# Editing a minibinder against a bacterial Lrp/AsnC family regulator

The target was a bacterial transcriptional regulator of the Lrp/AsnC family.

Target sequence: MDDLDRKIIFCLVGDGRMPYSRIAEESDVAVTTVHQRVKRLIDKGIITGTRVSVDWEKVGLPVTAVVSVETPTSEPMADIAEGLRSIPYVQNCYAVTGEFDLLMTVRARSSAHLGELLDEIRSHAPGRSRTLVVLATYFDARVPPF

Starting minibinder: METIMSLERKNSKGREVRVELQRDGDTLELTIRESERGIPSEQVISAKDKNPEGVRIVLELALFFAEKAERELQ

Modelled complex:
Amino acid sequence: MDDLDRKIIFCLVGDGRMPYSRIAEESDVAVTTVHQRVKRLIDKGIITGTRVSVDWEKVGLPVTAVVSVETPTSEPMADIAEGLRSIPYVQNCYAVTGEFDLLMTVRARSSAHLGELLDEIRSHAPGRSRTLVVLATYFDARVPPF
Amino acid sequence: METIMSLERKNSKGREVRVELQRDGDTLELTIRESERGIPSEQVISAKDKNPEGVRIVLELALFFAEKAERELQ
Repeated sequence: MDDLDRKIIFCLVGDGRMPYSRIAEESDVAVTTVHQRVKRLIDKGIITGTRVSVDWEKVGLPVTAVVSVETPTSEPMADIAEGLRSIPYVQNCYAVTGEFDLLMTVRARSSAHLGELLDEIRSHAPGRSRTLVVLATYFDARVPPF
Repeated sequence: METIMSLERKNSKGREVRVELQRDGDTLELTIRESERGIPSEQVISAKDKNPEGVRIVLELALFFAEKAERELQ
């Protein structure tokens, strides 16, 4: 991965709709070169897709929680995680080190809805859990240097 | 440590629910312990006193789980 590839990724992470002509201009290369590099980055699986960023509060999901759960030792964590995928308000799920096994972000309409979602999560992972309610998001999804 | 609210309900079919709201120093802690035929689960949600939005949500969850236990275990 060279400096042009890094520039392309940096531009597109910041604005997935940035015109390739602008990237080419800023990189002092032909537009066709940018097209070929983007295709290569997609084909290699380095660029995995394009998504919009959403203010979840403005679309009716103002309650955010980070939930850690313990999984049964007799069951693979991946199977528990696959079950949790069926809960559309669970936005992600990570296998983690530490006292708990899975960590997830949950988006809810209200405290009562969060309570219902915690019940659903418990039905998949009935052990111990810890819930941290997010008070504010100061920043997220920033692009680290690479 | 101070208990602010404690509710325990149990039915004849072996389901038990305990909902506790406790203060430990500057932390408000909601604990929900459930057991169904001896299979336990435990949920903990907490907030510090200095975070009034967090405290409000913990109190609302305490009410939610207490009402659920009353409704379901009569």

Every structure here was computed, and the effect of each edit was judged from the predicted interface rather than measured.

Step 1. I45S and L61F together gave a much poorer predicted binder than the starting design, which remained the parent. The binder's Ile45, on strand 4, had rested against target Thr131, and its Leu61, on the helix, against target Leu114. The variant could not be placed reliably on the target. Serine may have removed useful nonpolar surface, or phenylalanine may have crowded the helix; the two effects could not be separated.

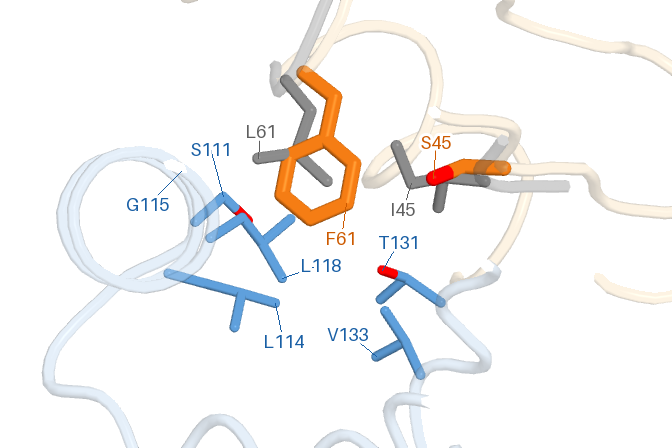
I45S and L61F, with old side chains in gray, new ones in orange and target residues, including Leu114 and Thr131, in blue. These views use one predicted model apiece and draw its polar contacts as dashes; only those that persist from model to model count as bonds in the text.

Step 2. I57V with E60R, both on the binder's helix, was disfavored by the calculation. In the parent, Ile57 touched target Val133, and Glu60 lay against target Ser111 and hydrogen-bonded to it. No dependable arrangement emerged for the variant, so either the shorter hydrophobic side chain or the loss of the hydrogen-bond acceptor could have been responsible.

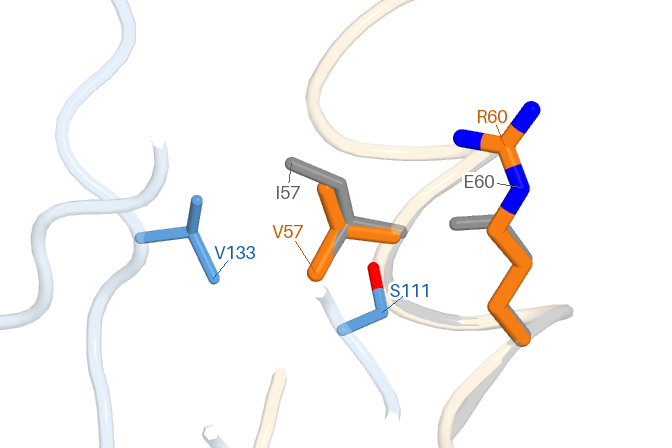
I57V and E60R beside target Ser111 and Val133.

Step 3. E42L made a poorer predicted binder. Glu42, on the binder's strand 4, had formed backbone hydrogen bonds with target Gly127 and Ser129, and a salt bridge with target Arg130. Leucine kept the Ser129 bond and leaned on target Arg128, but the Gly127 bond and the salt bridge disappeared, as did the contact of binder Ser41 with target Pro126. The strand pairing seemed to have loosened at this end.

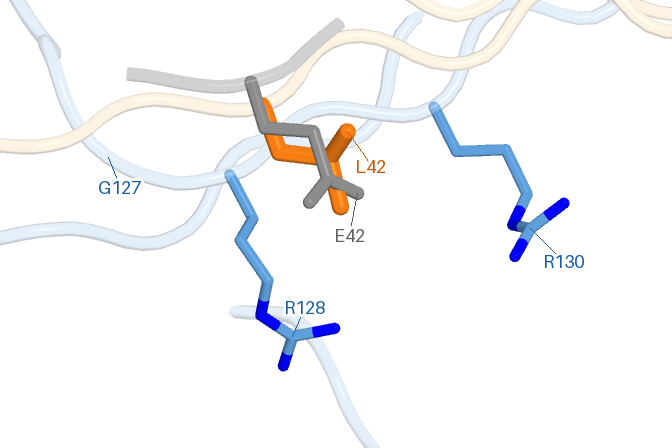
E42L with target Gly127, Arg128 and Arg130.

Step 4. E42R, at the same position, was also disfavored by the calculation. Of glutamate's contacts, only the backbone bond to target Ser129 survived, and the new positive charge sat near target Arg128 and Arg130. Binder Ser41 gained a hydrogen bond to target Arg122 but left target Pro126. Repulsion probably added to the cost of the reduced pairing.

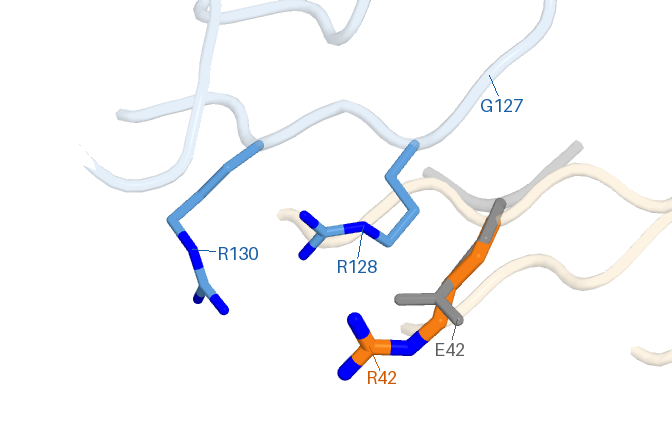
E42R with target Gly127, Arg128 and Arg130.

Step 5. Combining V44Q and F64L produced a poorer predicted binder. Val44, on the binder's strand 4, had paired through its backbone with target Ser129 and Thr131 while lying against Arg130. Phe64, on the binder's helix, had covered target Ala112, Gly115 and Glu116. The variant's placement was uncertain, leaving both the more polar strand residue and the missing ring as possible causes.

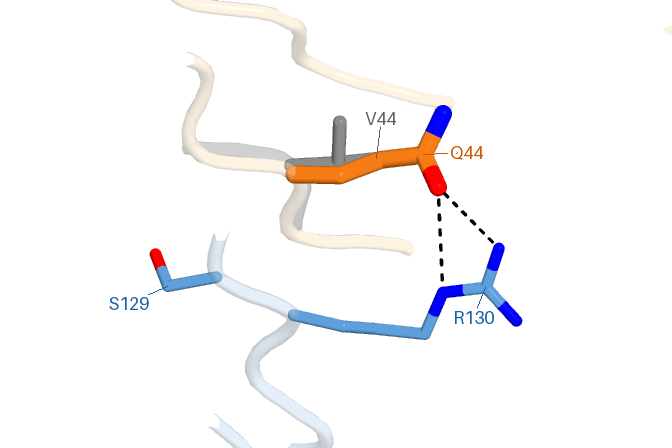
V44Q next to target Ser129 and Arg130.

Step 6. L61Q on its own was disfavored by the calculation. The binder's leucine had met Leu114 on the target helix, and with glutamine there was no convincing model of the complex. Since glutamine is of broadly similar size but ends in a polar amide, the result suggested that this spot between the helices needed a nonpolar side chain.

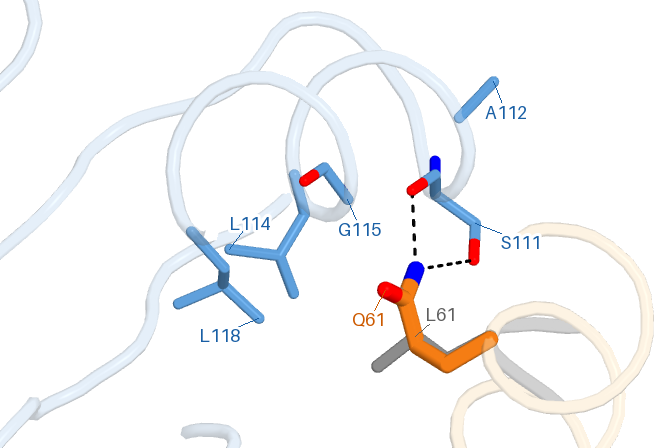
L61Q facing target Ser111, Leu114, Gly115 and Leu118.

Step 7. L61F, this time paired with K68E, gave a far poorer predicted binder. Lys68, on the binder's helix, had formed a salt bridge with target Asp119, although it also lay near the like charge of target Arg122. The complex was too uncertain to inspect. Glutamate might have repelled Asp119, but the larger ring facing target Leu114 was an equally plausible source of trouble.

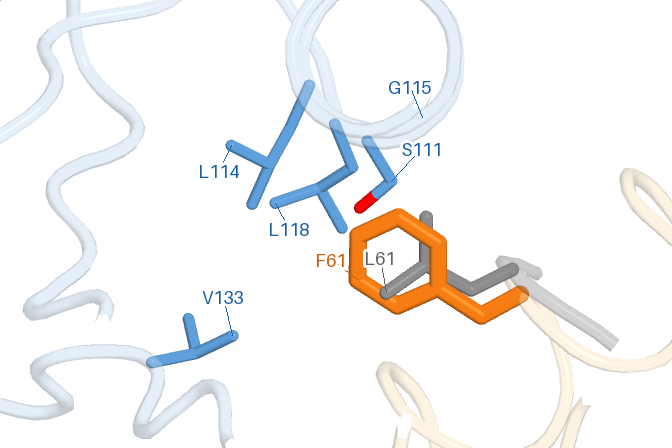
L61F among target Ser111, Leu114, Leu118 and Val133.

Step 8. P40I and E42Y, both on the binder's strand 4, were jointly disfavored by the calculation. Pro40 had only grazed target Pro126 and Gly127, whereas Glu42 had paired with the target's backbone and reached its Arg130. The variant had no well-defined position, so the contacts could not say which edit mattered.

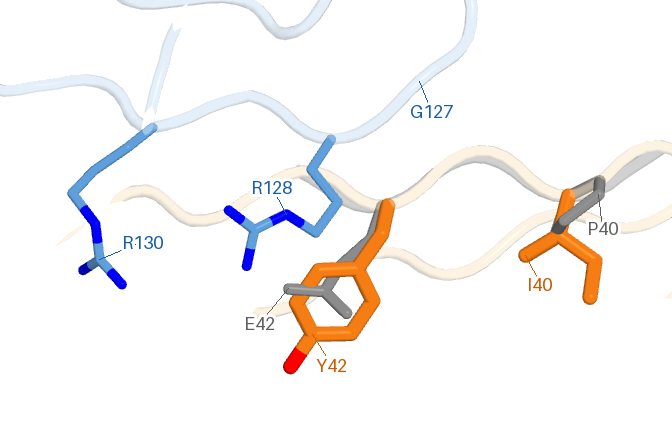
P40I and E42Y near target Gly127, Arg128 and Arg130.

Step 9. With F65N, the design was a poorer predicted binder. Phe65, on the binder's helix, had lain over target Gly115, and asparagine found no consistent partner. Binder Glu34 was no longer close to the like charge of target Asp119, but any relief was insufficient. Glycine leaves a shallow hollow on a helix, which a ring presumably covered better than a short amide.

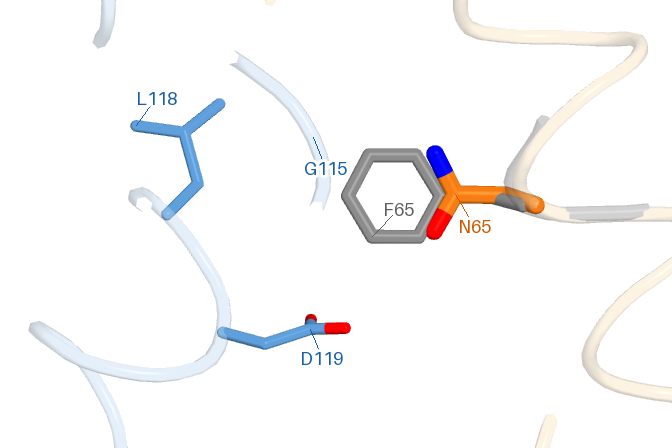
F65N opposite target Gly115, Leu118 and Asp119.

Step 10. F64E was strongly disfavored by the calculation. The binder's ring had spread across target Ala112, Gly115 and Glu116, and the variant could not be docked with any certainty. Glutamate probably carried a double cost, giving up a broad nonpolar face and bringing negative charge toward a target helix that already bore Glu116 and Asp119.

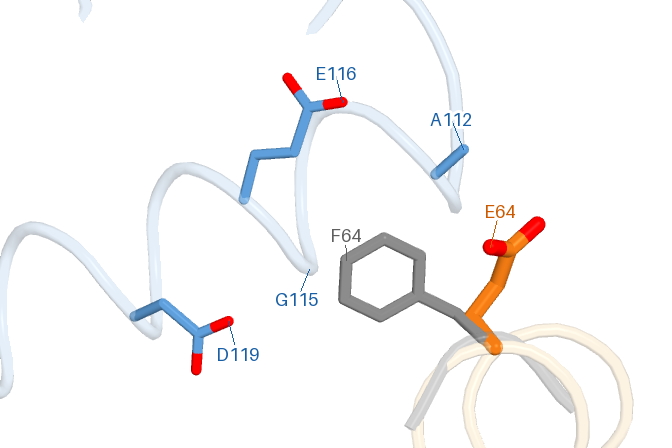
F64E with target Ala112, Gly115, Glu116 and Asp119.

Step 11. L61Y yielded a much poorer predicted binder. No trustworthy complex showed what became of the contact with target Leu114. Tyrosine is larger and more rigid than leucine, and its hydroxyl needs a partner when buried, so both bulk and polarity may have worked against it between the helices.

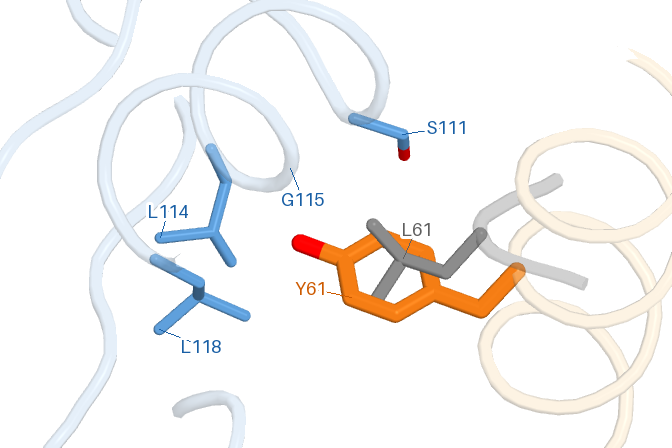
L61Y beside target Ser111, Leu114, Gly115 and Leu118.

Step 12. L61K was heavily disfavored by the calculation, leaving the starting design still the parent. Again the binder's position was unresolved. Lysine has a nonpolar stem, but taking leucine's place against target Leu114 would probably have buried its charge, which would fit an outcome worse than that of neutral glutamine.

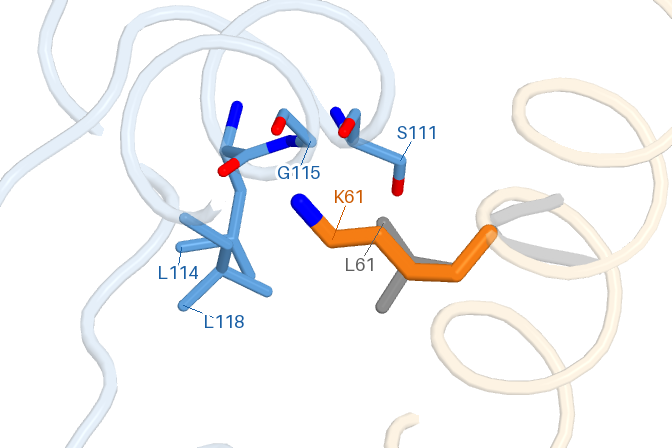
L61K, laid onto the parent's pose, with target Ser111, Leu114, Gly115 and Leu118.

Step 13. E34Q gave a much better predicted binder and became the new parent. Glu34, on the binder's strand 3, had formed a salt bridge with target Arg122, but at the price of sitting near target Asp119. Glutamine lay against Arg122 without that conflict. Elsewhere, binder Glu36 took up a salt bridge with Arg122, binder Ile39 reached target Pro126, and binder Gln43 hydrogen-bonded to the backbone of target Leu118. Removing the charge while keeping the shape apparently let this part of the sheet settle onto the target.

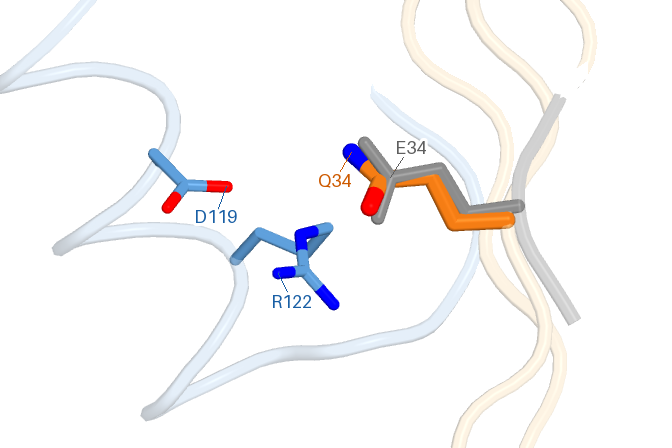
E34Q with target Asp119 and Arg122.

Step 14. E53D and L61R, added to the E34Q parent, made a far poorer predicted binder. On the binder's helix, Glu53 had only brushed target Leu135, while Leu61 still met target Leu114. The variant gave no reliable complex. Given the lysine result, arginine was the likelier cause, though it was not tested alone.

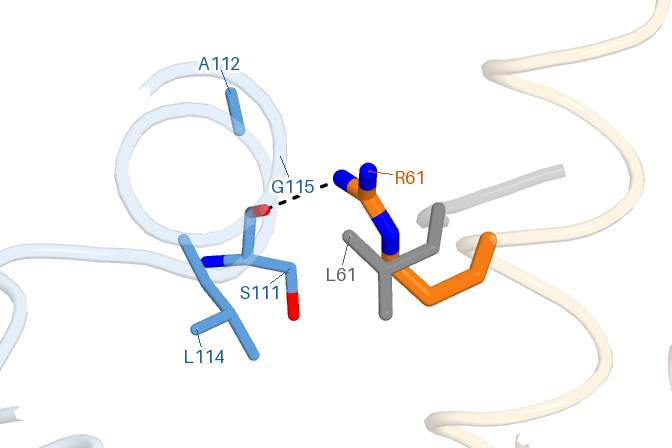
L61R near target Ser111, Ala112, Leu114 and Gly115.

Step 15. F65W was disfavored by the calculation. The binder's phenylalanine had sat on target Gly115, whereas tryptophan rested on target Asp119, a helical turn away. Both the smaller asparagine and the larger tryptophan had thus lost the glycine contact, suggesting that the fit over this patch mattered more than sheer surface area.

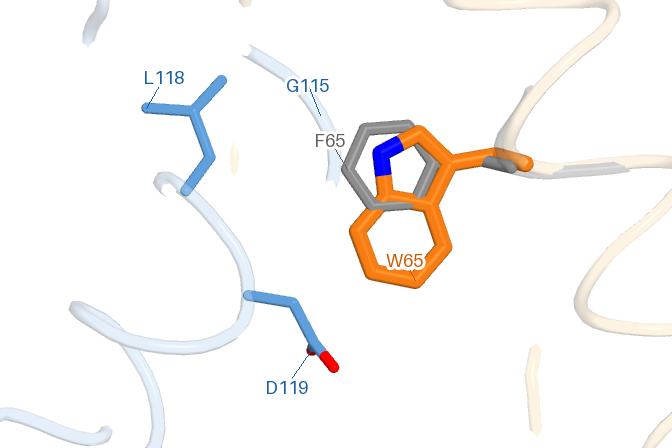
F65W opposite target Gly115, Leu118 and Asp119.

Step 16. F64L, now tried alone, produced a much poorer predicted binder. Leucine retained the contact with target Ala112 but no longer reached Gly115 or Glu116, and binder Leu61 came away from target Leu114. Being hydrophobic was evidently not enough here. The flat ring seemed both to span the target helix and to support the neighboring packing.

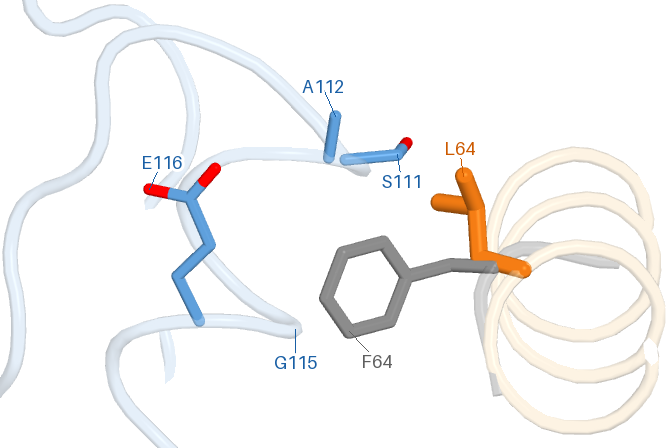
F64L with target Ser111, Ala112, Gly115 and Glu116.

Step 17. E42D was disfavored by the calculation. In this parent, binder Glu42 had its backbone bonds to target Gly127 and Ser129 but no longer a salt bridge. Aspartate kept those bonds, touched target Arg128 and bridged to target Arg130, while binder Gln43 lost its bond to the backbone of target Leu118. That loss may have mattered, since the local contacts did not explain the decline. A salt bridge at this position was no guarantee of improvement.

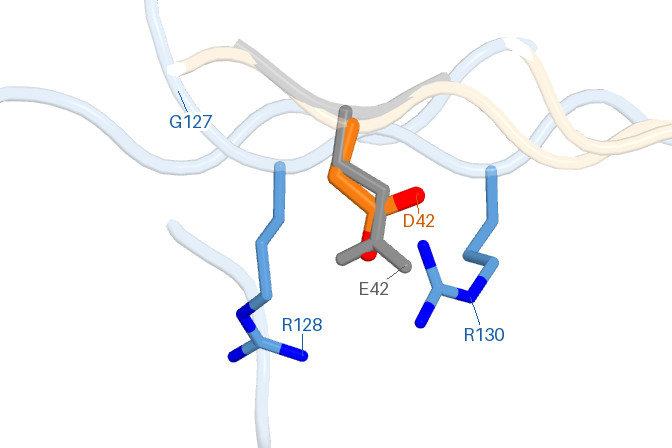
E42D alongside target Gly127, Arg128 and Arg130.

Step 18. V44Y left predicted binding about unchanged and was not carried forward. Like valine, tyrosine paired with the backbone of target Ser129 and Thr131 and lay against Arg130. Contacts of binder Gln43 with target Arg122 and binder Ile45 with target Leu118 dropped out, at little apparent net cost. Both side chains suit a β-strand, which may explain the tolerance.

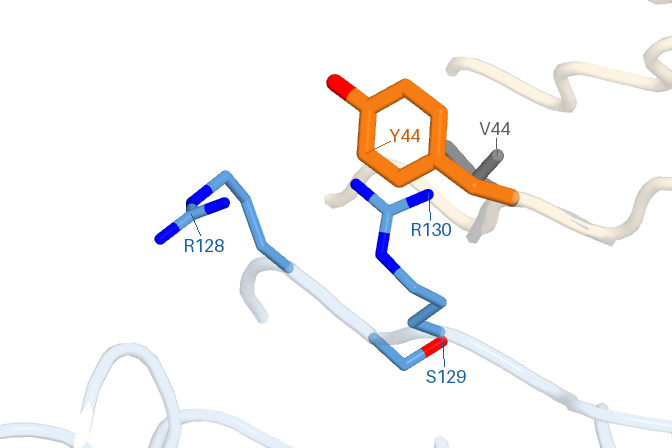
V44Y next to target Arg128, Ser129 and Arg130.

Step 19. I57Y with L61I was favored by the calculation, and both edits were kept. Where binder Ile57 had touched only target Val133, tyrosine also reached target Val63 and Leu135. Binder Ile61 made just glancing contact with target Ser111, Leu114 and Val133. Target Asp119 gained a hydrogen bond from binder Gln34 and contact with binder Phe65, while binder Ile45 left target Leu118. The tyrosine's wider reach was a plausible source of the gain, but neither edit was tested alone.

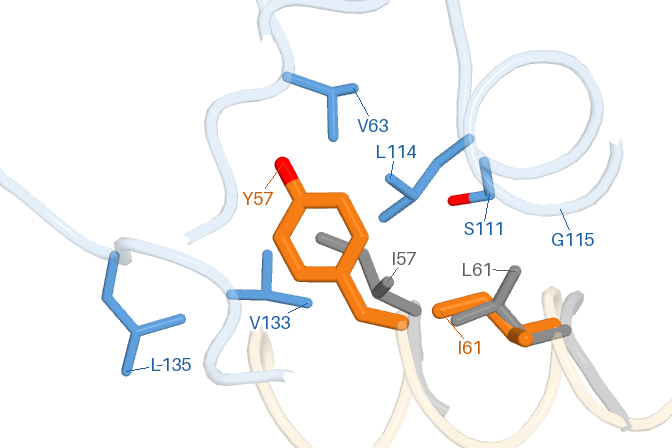
I57Y and L61I with target residues including Val63, Leu114, Val133 and Leu135.

The best design overall carried E34Q, I57Y and L61I. It was a far better predicted binder than the starting design, and its interface was modelled with confidence.

Final sequence: METIMSLERKNSKGREVRVELQRDGDTLELTIRQSERGIPSEQVISAKDKNPEGVRYVLEIALFFAEKAERELQ

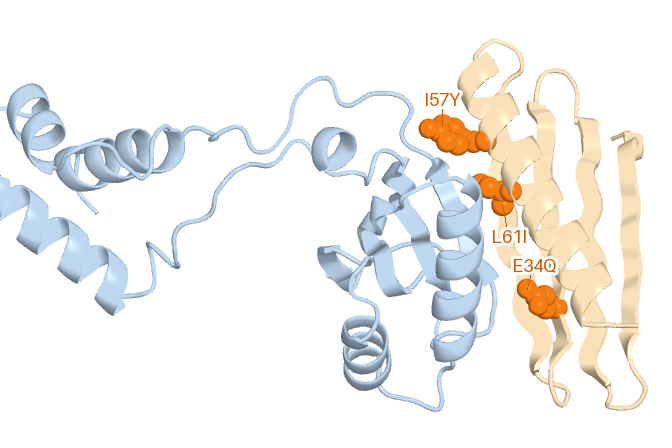
The whole final complex, with the target in pale blue, the binder in pale orange and the side chains from E34Q, I57Y and L61I as orange spheres.

Against this target, the predictions favored a binder that paired one strand with the target's Gly127 to Thr131 and laid a helix across its Ser111 to Asp119. Binder positions 42 and 44 supplied the backbone pairing. Position 44 accepted valine or tyrosine, whereas glutamate at 42 did better than leucine, arginine or even aspartate. Near target Asp119 and Arg122, the preferred arrangement was a neutral amide at binder position 34, able to hydrogen-bond to both, with the salt bridges left to binder Glu36 and Lys68.

On the binder's helix, the predictions favored phenylalanine at both 64 and 65, covering the surface around target Gly115, and a medium-sized aliphatic side chain at 61. Tyrosine at 57, facing the target's nonpolar Val63, Val133 and Leu135, was favored in combination with isoleucine at 61. Binder Ile45, Glu60 and Lys68 kept their places in the interface, but were edited only in pairs, so their individual importance remained open. The calculations argued against an acid at 34, a polar, charged or aromatic residue at 61, removal of the ring at 64, and either a small polar residue or a larger ring at 65.